# A nanobody against the helical face of a DUF721 protein

A methionine lay in the middle of the site, presenting its flexible, greasy side chain from a helix of the target, a DUF721 domain-containing protein from Saprospira. The binder was a nanobody. All structures and binding outcomes here are in silico predictions from a model, not measurements.

Target sequence: MKSLEDLHNSLPYRKSNDDNFGNVLGKMLQVYGLSDKMREFQIRNYWEQQMGPMIAEHTQSIFVKRRKLFVRMRSAPLRQELLYGKAKLLELLNRHLGEEYLKDVVILA

Starting nanobody: QVQLQESGGGLVQAGGSLRLSCAASGYISNIVRTGWYRQAPGKEREFVAAIDSGGLTAYADSVKGRFTISRDNAKNTVYLQMNSLKPEDTAVYYCAAGYSYLESFKYWGQGTQVTVSS

This is the structural model for those sequences.
């Protein structure tokens, strides 16, 4: 995983000691879509490590687009369990991210 | 609220077989998944196998093809059939159960020792 420091060093503007520059950096990362890629990586790690072996083994793919998590699973009973717990799942994922980043979880066949 | 009792551990020669049992009692109607973990001396506890209420199973790569998890709903018991045992399988085996995929396993047994001699 690339560190946030590596991403910061690749940006086109100078860093200063002013706290306002931290806010500008955050907004620029969102504008360039880098926070989506970072969020997807964090969610993928969480999914593989924290969702348990049943979920991890039976997940075909996951990805993040437009602040939504898409999860592809062939098992209909497993998809129903995730849909039933969708609100809890969203809460756990956003807690792991440290912000209310995800707006929805979409479960695909 | 849920009590888990493992049984079936013991000493066996390499290449042999054992069947572990995990009997659940108490408030068990909402158990969604049951699994087996193991811990060898000086190592971290590791996943072995799990089964859910619908019969879907998962296995660690190190035991695939040798171990089979199953459930007897009438007896509220989950089994781990361990075939082709290796000395590397020596560990304390723990049964675990949970009410949800979205929470950690909440209930754990006391463990049963499996020792595989060469």
């Amino acid at each position: 995983m690339k560190s946030l420091e590596d991403l910061h060093n690749s940006l086109p503007y100078r860093k200063s000691n002013d706290d306002n520059f931290g806010n500008v950096l955050g907004k620029m990362l969102q504008v360039y879509g880098l926070s989506d890629k970072m969020r997807e990586f964090q969610i993928r790690n969480y999914w593989e490590q924290q969702m348990g072996p049943m979920i991890a083994e039976h997940t075909q793919s996951i990805f993040v687009k437009r602040r939504k998590l898409f999860v592809r699973m062939r098992s209909a009973p497993l998809r129903q369990e995730l849909l039933y717990g969708k609100a809890k799942l969203l809460e756990l994922l956003n807690r792991h991210l440290g912000e209310e980043y995800l707006k929805d979880v979409v479960i695909l066949a | 609220q849920v009590q888990l009792q493992e049984s079936g551990g013991g000493l066996v020669q390499a290449g042999g077989s054992l069947r572990l049992s995990c009997a659940a009692s108490g408030y068990i109607s909402n158990i969604v998944r049951t699994g087996w973990y193991r811990q060898a001396p000086g190592k971290e506890r590791e996943f072995v196998a799990a089964i859910d209420s619908g019969g879907l199973t998962a296995y660690a790569d190190s035991v695939k093809g040798r171990f089979t998890i199953s459930r007897d709903n009438a007896k509220n018991t989950v089994y781990l059939q361990m075939n082709s045992l290796k000395p590397e399988d020596t560990a304390v085996y723990y049964c675990a159960a949970g009410y949800s995929y979205l929470e950690s396993f909440k209930y754990w047994g006391q463990g049963t020792q499996v020792t595989v001699s060469s």

Numbering runs sequentially along each chain, not by an antibody scheme. That methionine was Met54, and the nanobody's Leu56 and Ala58 in CDR2 and Tyr101 in CDR3 all rested against it. The starting design was the first lead, and every swap was made on the current lead.

## The CDR3 tip and the CDR2 strand

The first design combined I51V and L102F. The nanobody's Ile51 had only grazed the target's Met54, while Leu102 lay against the target's Met51 and Gly85. Per the model, binding moved neither up nor down, and the lead stood. Val51 remained peripheral, and Phe102 added the target's Leu82 and Leu89 to its neighbours without a net benefit for the pair.

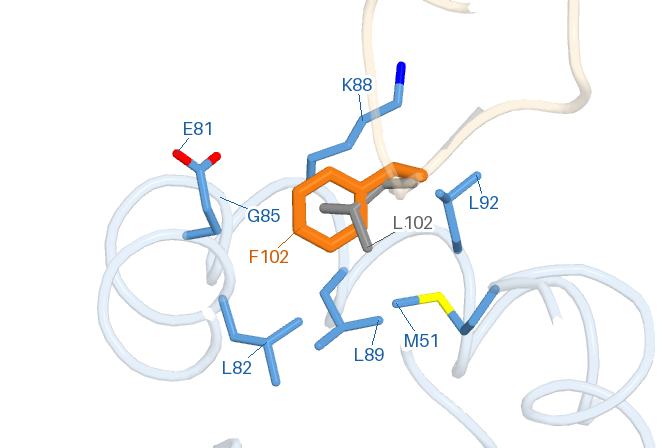
L102F, with the old side chain in gray, the new one in orange and target residues including Met51, Leu82, Gly85 and Leu89 in blue. Throughout, dashed lines are the polar contacts of just the one model drawn; the text counts only contacts that most of the models share.

Next came A58V with Y101V. Ala58 had touched the target's Met54 and Glu57, and Tyr101 its Met54, Ile55, Leu78 and Glu81. Our model suggested that the pair left recognition about the same, so neither was kept. Val58 reached the target's Pro53. Val101 let go of Met54, which the nanobody's Asp52 picked up, and Tyr59 lost its backbone hydrogen bond to Glu57. Gains and losses may have cancelled.

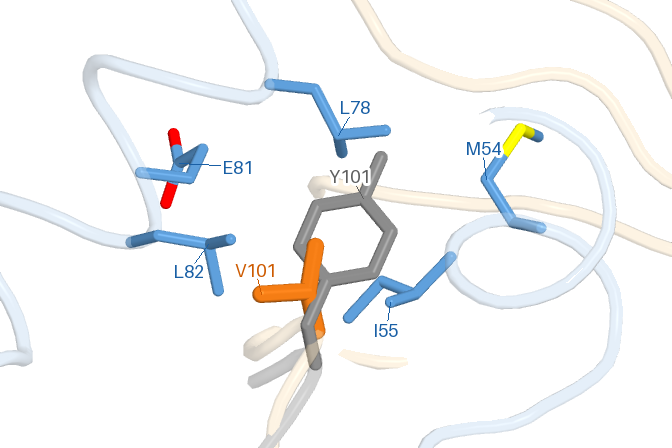
Y101V beside the target's Met54, Ile55, Leu78 and Glu81.

A58D put a carboxylate where alanine had met the target's Met54 and Glu57. This variant's predicted binding was weaker than the current lead's. The model could not place it reliably, but an acid would plausibly be unwelcome between a methionine and another acid.

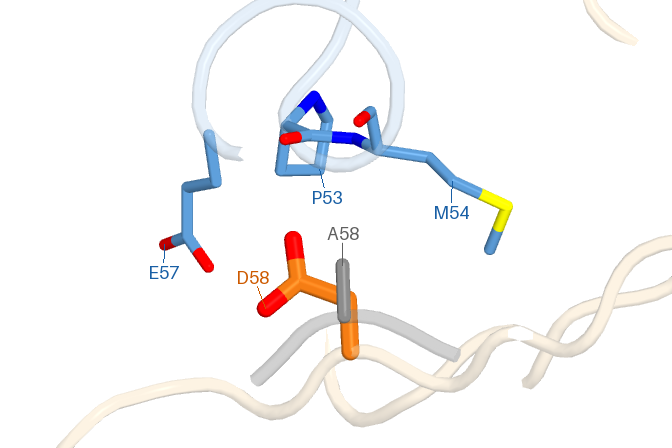
A58D near the target's Pro53, Met54 and Glu57.

L102K replaced the leucine lying on the target's Met51 and Gly85, and gave a weaker predicted hit than the current lead. No dependable pose emerged. Burying a charge in this hydrophobic patch, near the target's Lys88, was probably costly.

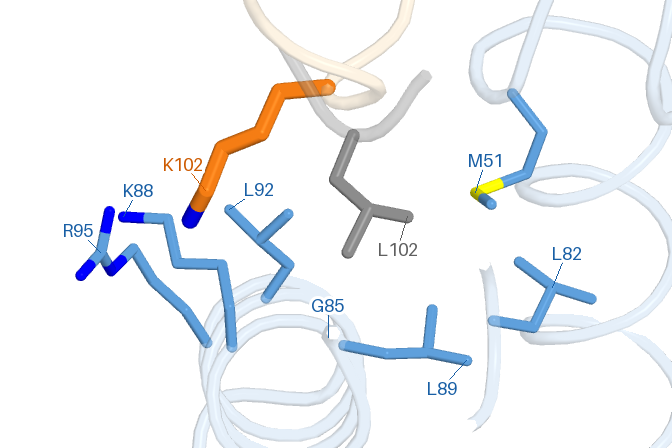
L102K laid onto the earlier design's pose, with the target's Met51, Gly85, Lys88 and Leu89.

I51V returned, now with Y59F. Ile51 had brushed the target's Met54, and Tyr59 had bonded to Glu57 through its backbone. All told, the variant was predicted to bind no differently and was set aside. Both contacts survived, as one would expect for a main-chain bond that does not use the tyrosine hydroxyl.

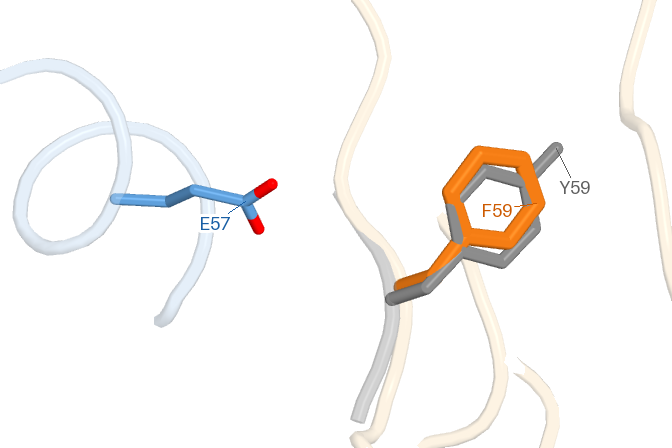
Y59F beside the target's Glu57.

## CDR1

R33E reversed the charge of an arginine that had made no lasting contact with the target. Modelled binding moved upward, and this design became the current lead. Glu33 settled against the target's Met54. That residue sits near the start of a helix, where exposed backbone amides and the helix dipole tend to suit an acid better than a base, which may explain the gain.

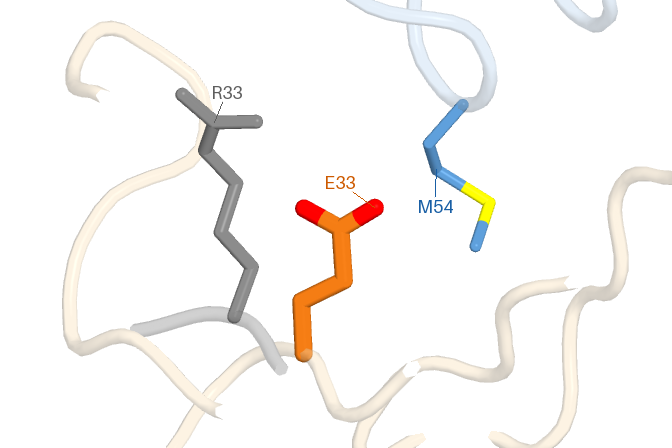
R33E beside the target's Met54.

## CDR3 against the hydrophobic patch

Y101I removed the ring that had lain across the target's Met54, Ile55, Leu78 and Glu81. The model suggested no real effect on recognition, and Tyr101 stayed. Isoleucine kept the same partners in a shifted pose, and the nanobody's Val32 reached Glu81. At this stage an aliphatic side chain apparently served as well as the ring.

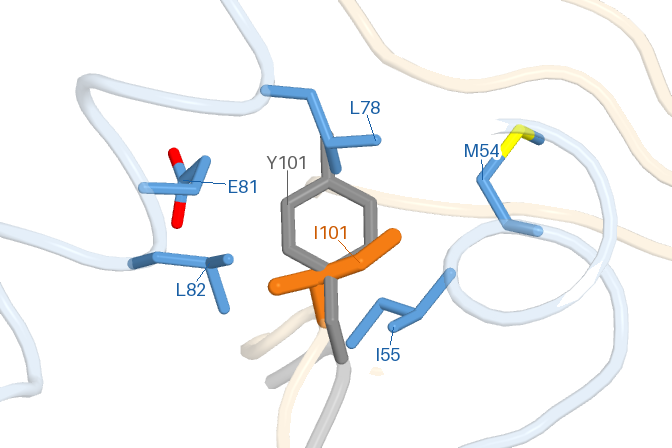
Y101I, with the old binder laid onto the new pose, near the target's Met54, Ile55, Leu78 and Glu81.

Y101W put a larger ring on that same surface. Here the computed binding was weaker than the current lead's. Tryptophan left the target's Met54 and Leu78 for Met51, Leu82, Gly85 and Leu89, and hydrogen-bonded to the Glu81 backbone. The pose shifted, and the nanobody's Leu102 moved from Gly85 to Lys88. The indole seems to have intruded on its neighbour's site.

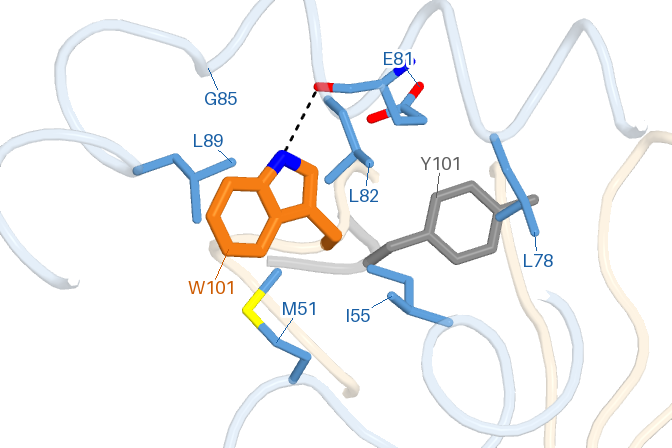
Y101W among the target's Met51, Ile55, Glu81, Leu82, Gly85 and Leu89.

Y101F and L102A together trimmed the tyrosine on the target's Met54 and Ile55 and the leucine on Gly85. The result was a far weaker predicted hit, with no trustworthy pose. Since isoleucine had managed without a hydroxyl at 101, lost bulk at 102 was the likelier cause, although this design could not separate the two.

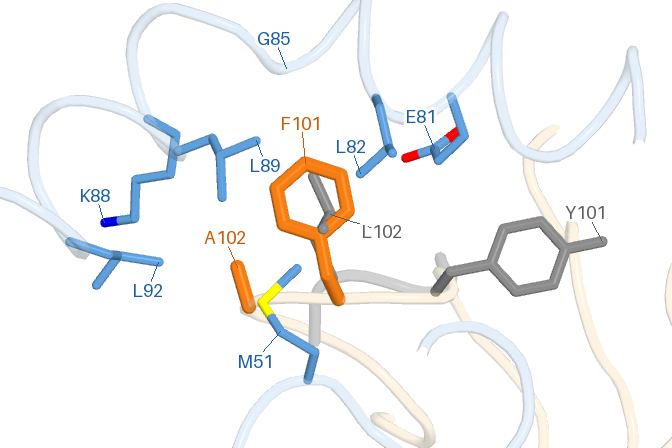
Y101F and L102A near the target's Met51, Glu81, Leu82, Gly85 and Leu89.

## CDR2 along the Met54 helix

A58W enlarged the alanine that by now touched the target's Pro53, Met54 and Glu57. On balance, the variant was expected to bind more weakly than the current lead. Its placement was uncertain, but a spot that had accepted valine probably lacked room for an indole.

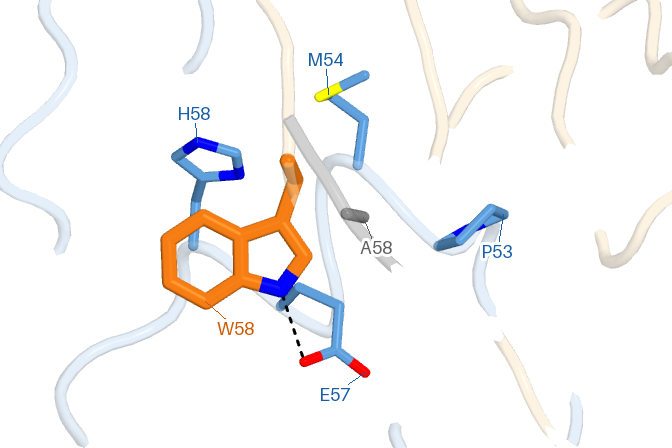
A58W near the target's Pro53, Met54, Glu57 and His58.

D52S and S53R came together. In the current lead, Asp52 only skimmed the target's Met54 and Ser53 had no stable partner. Per the model, binding moved sharply upward, and both swaps were carried forward. Ser52 nestled against Met54, while Arg53 found no steady contact. The pose shifted so that the nanobody's Glu33 met Pro53 and hydrogen-bonded to the Met54 backbone, and its Phe47 reached Glu57. The Leu56–His58, Ala58–Pro53 and Tyr59–Glu57 contacts (nanobody residue first) were lost. Removing an acid near Glu33 may have let it settle, but neither swap was tested alone.

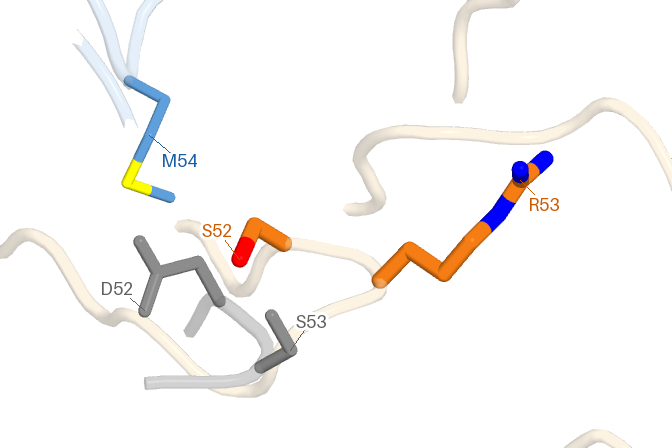
D52S and S53R with the target's Met54.

## The Gly52 turn and its surroundings

E103M changed a CDR3 glutamate that touched the target's Leu92 and shared a main-chain hydrogen bond with Gly52. Our model suggested that this greatly hindered recognition. Met103 held no steady contact, and the nanobody's Glu33 came away from Pro53 and Met54, although its Arg53 gained a salt bridge to Glu81. Methionine could make the same backbone bond, so the contacts do not fully explain the loss. Perhaps the glutamate helped position the loop.

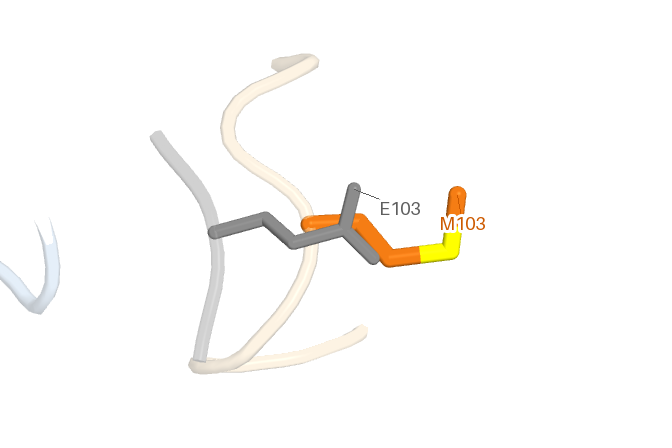
E103M, with the old binder laid onto the new pose and no target residue close enough to draw.

E33Q neutralised the side chain that lay on the target's Pro53 and Met54 and bonded to the Met54 backbone. Predicted binding for this variant was far weaker than for the current lead. Gln33 hardly reached Met54, the nanobody's Tyr101 lost its main-chain bond to Gly52, and Ala50 left Pro53. A salt bridge from its Lys64 to Glu57 did not compensate. Glutamine has nearly the shape of glutamate, so the charge itself probably mattered at the start of this helix.

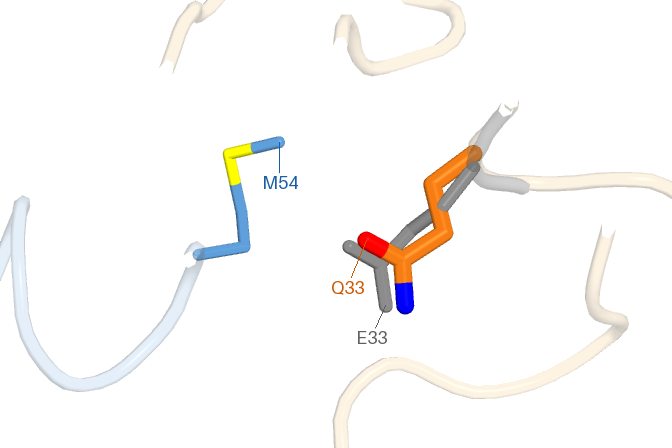
E33Q, with the old binder laid onto the new pose, beside the target's Met54.

F105Y added a hydroxyl to the ring resting on the target's Pro53, and yielded a much weaker hit in the model. Tyr105 lost steady contact, the pose shifted, and the nanobody's Glu33 again lost Pro53 and its hydrogen bond. The hydroxyl presumably could not fit or find a partner in the close-fitting arrangement.

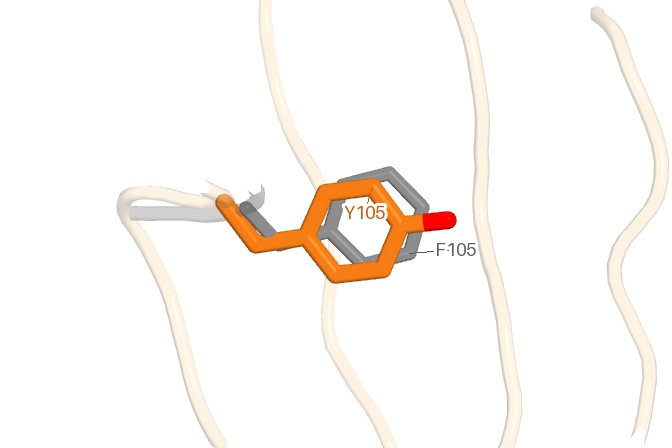
F105Y, with the old binder laid onto the new pose and no target residue near enough to show.

L102F was then tried alone. By now Leu102 touched the target's Met51, Gly85, Lys88 and Leu89, and its backbone bonded to Tyr46. All told, the variant was predicted to bind more strongly, and it became the current lead. Phenylalanine kept the Tyr46 bond and traded Lys88 for Ile55 and Leu82, probably filling the hollow beside Gly85 more completely. The same swap had brought no gain alongside I51V, so its value may have depended on the newer pose.

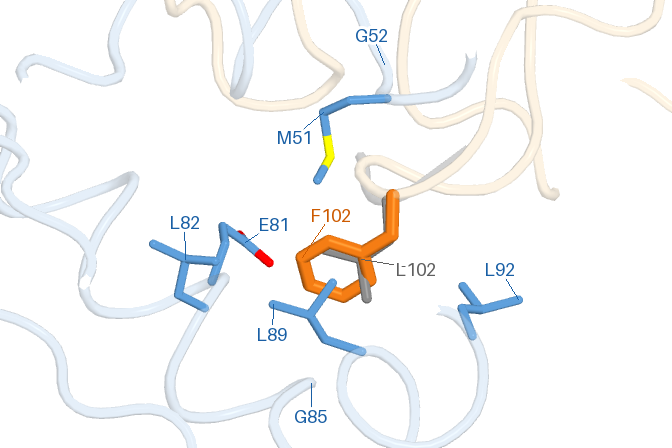
L102F among the target's Met51, Leu82, Gly85 and Leu89.

Y101V was paired with F105D. Tyr101 had touched the target's Met54, Ile55 and Glu81 and bonded to Gly52 through the main chain, while Phe105 covered Pro53. Modelled binding moved steeply downward, and the lead stood. In a shifted pose, Val101 lost Gly52 and Met54, Asp105 left Pro53 for a salt bridge with Lys88, and Glu33 lost its hydrogen bond. The resemblance to F105Y pointed toward position 105, though either swap could have contributed.

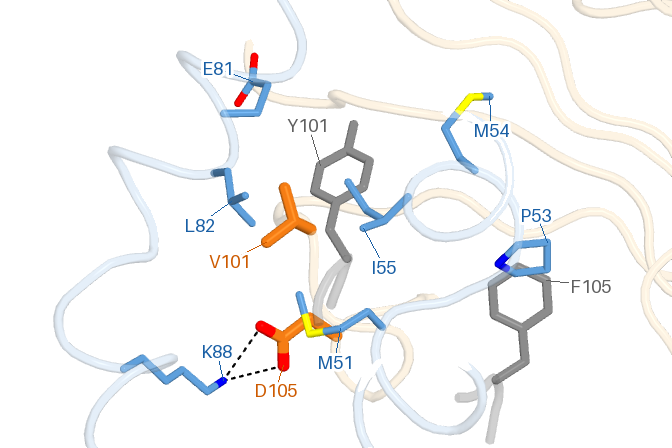
Y101V and F105D with the target's Pro53, Met54, Ile55, Glu81 and Lys88.

## The whole interface

The best design carried R33E, D52S, S53R and L102F. It had a confidently modelled interface and far better predicted binding than the start.

Final nanobody: QVQLQESGGGLVQAGGSLRLSCAASGYISNIVETGWYRQAPGKEREFVAAISRGGLTAYADSVKGRFTISRDNAKNTVYLQMNSLKPEDTAVYYCAAGYSYFESFKYWGQGTQVTVSS

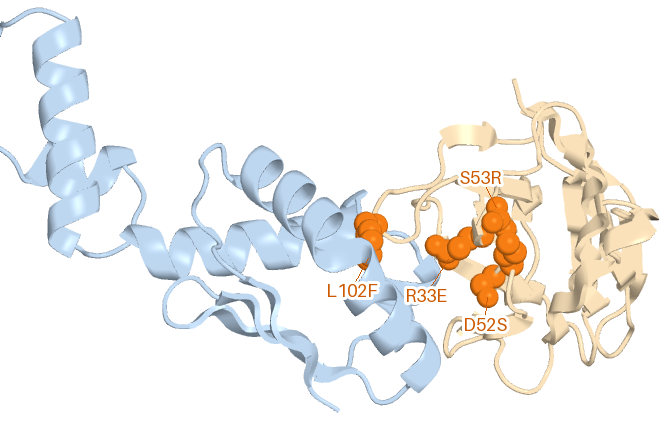
The final complex, with the target in pale blue, the nanobody in pale orange and the side chains that differ from the start as orange spheres.

The predictions favored a close grip on the target's Gly52, Pro53 and Met54. On the nanobody, that meant glutamate at 33 to meet the Met54 backbone, phenylalanine at 105 on Pro53, and Ser52 with Arg53, favored as a pair. Glu103 was worth retaining, in a CDR3 whose main chain bonded to the target's Tyr46, Gln50 and Gly52. Position 102 wanted a large hydrophobe, best phenylalanine, among the target's Met51, Ile55, Leu82, Gly85 and Leu89. Position 101 suited tyrosine or, in an earlier lead, isoleucine, and 58 suited a small, uncharged side chain.

The predictions disfavored tryptophan at 58 or 101, aspartate at 58, lysine at 102, and even conservative changes at 33 and 105. New salt bridges elsewhere never made up for loosening the hold on the target's Pro53 and Met54.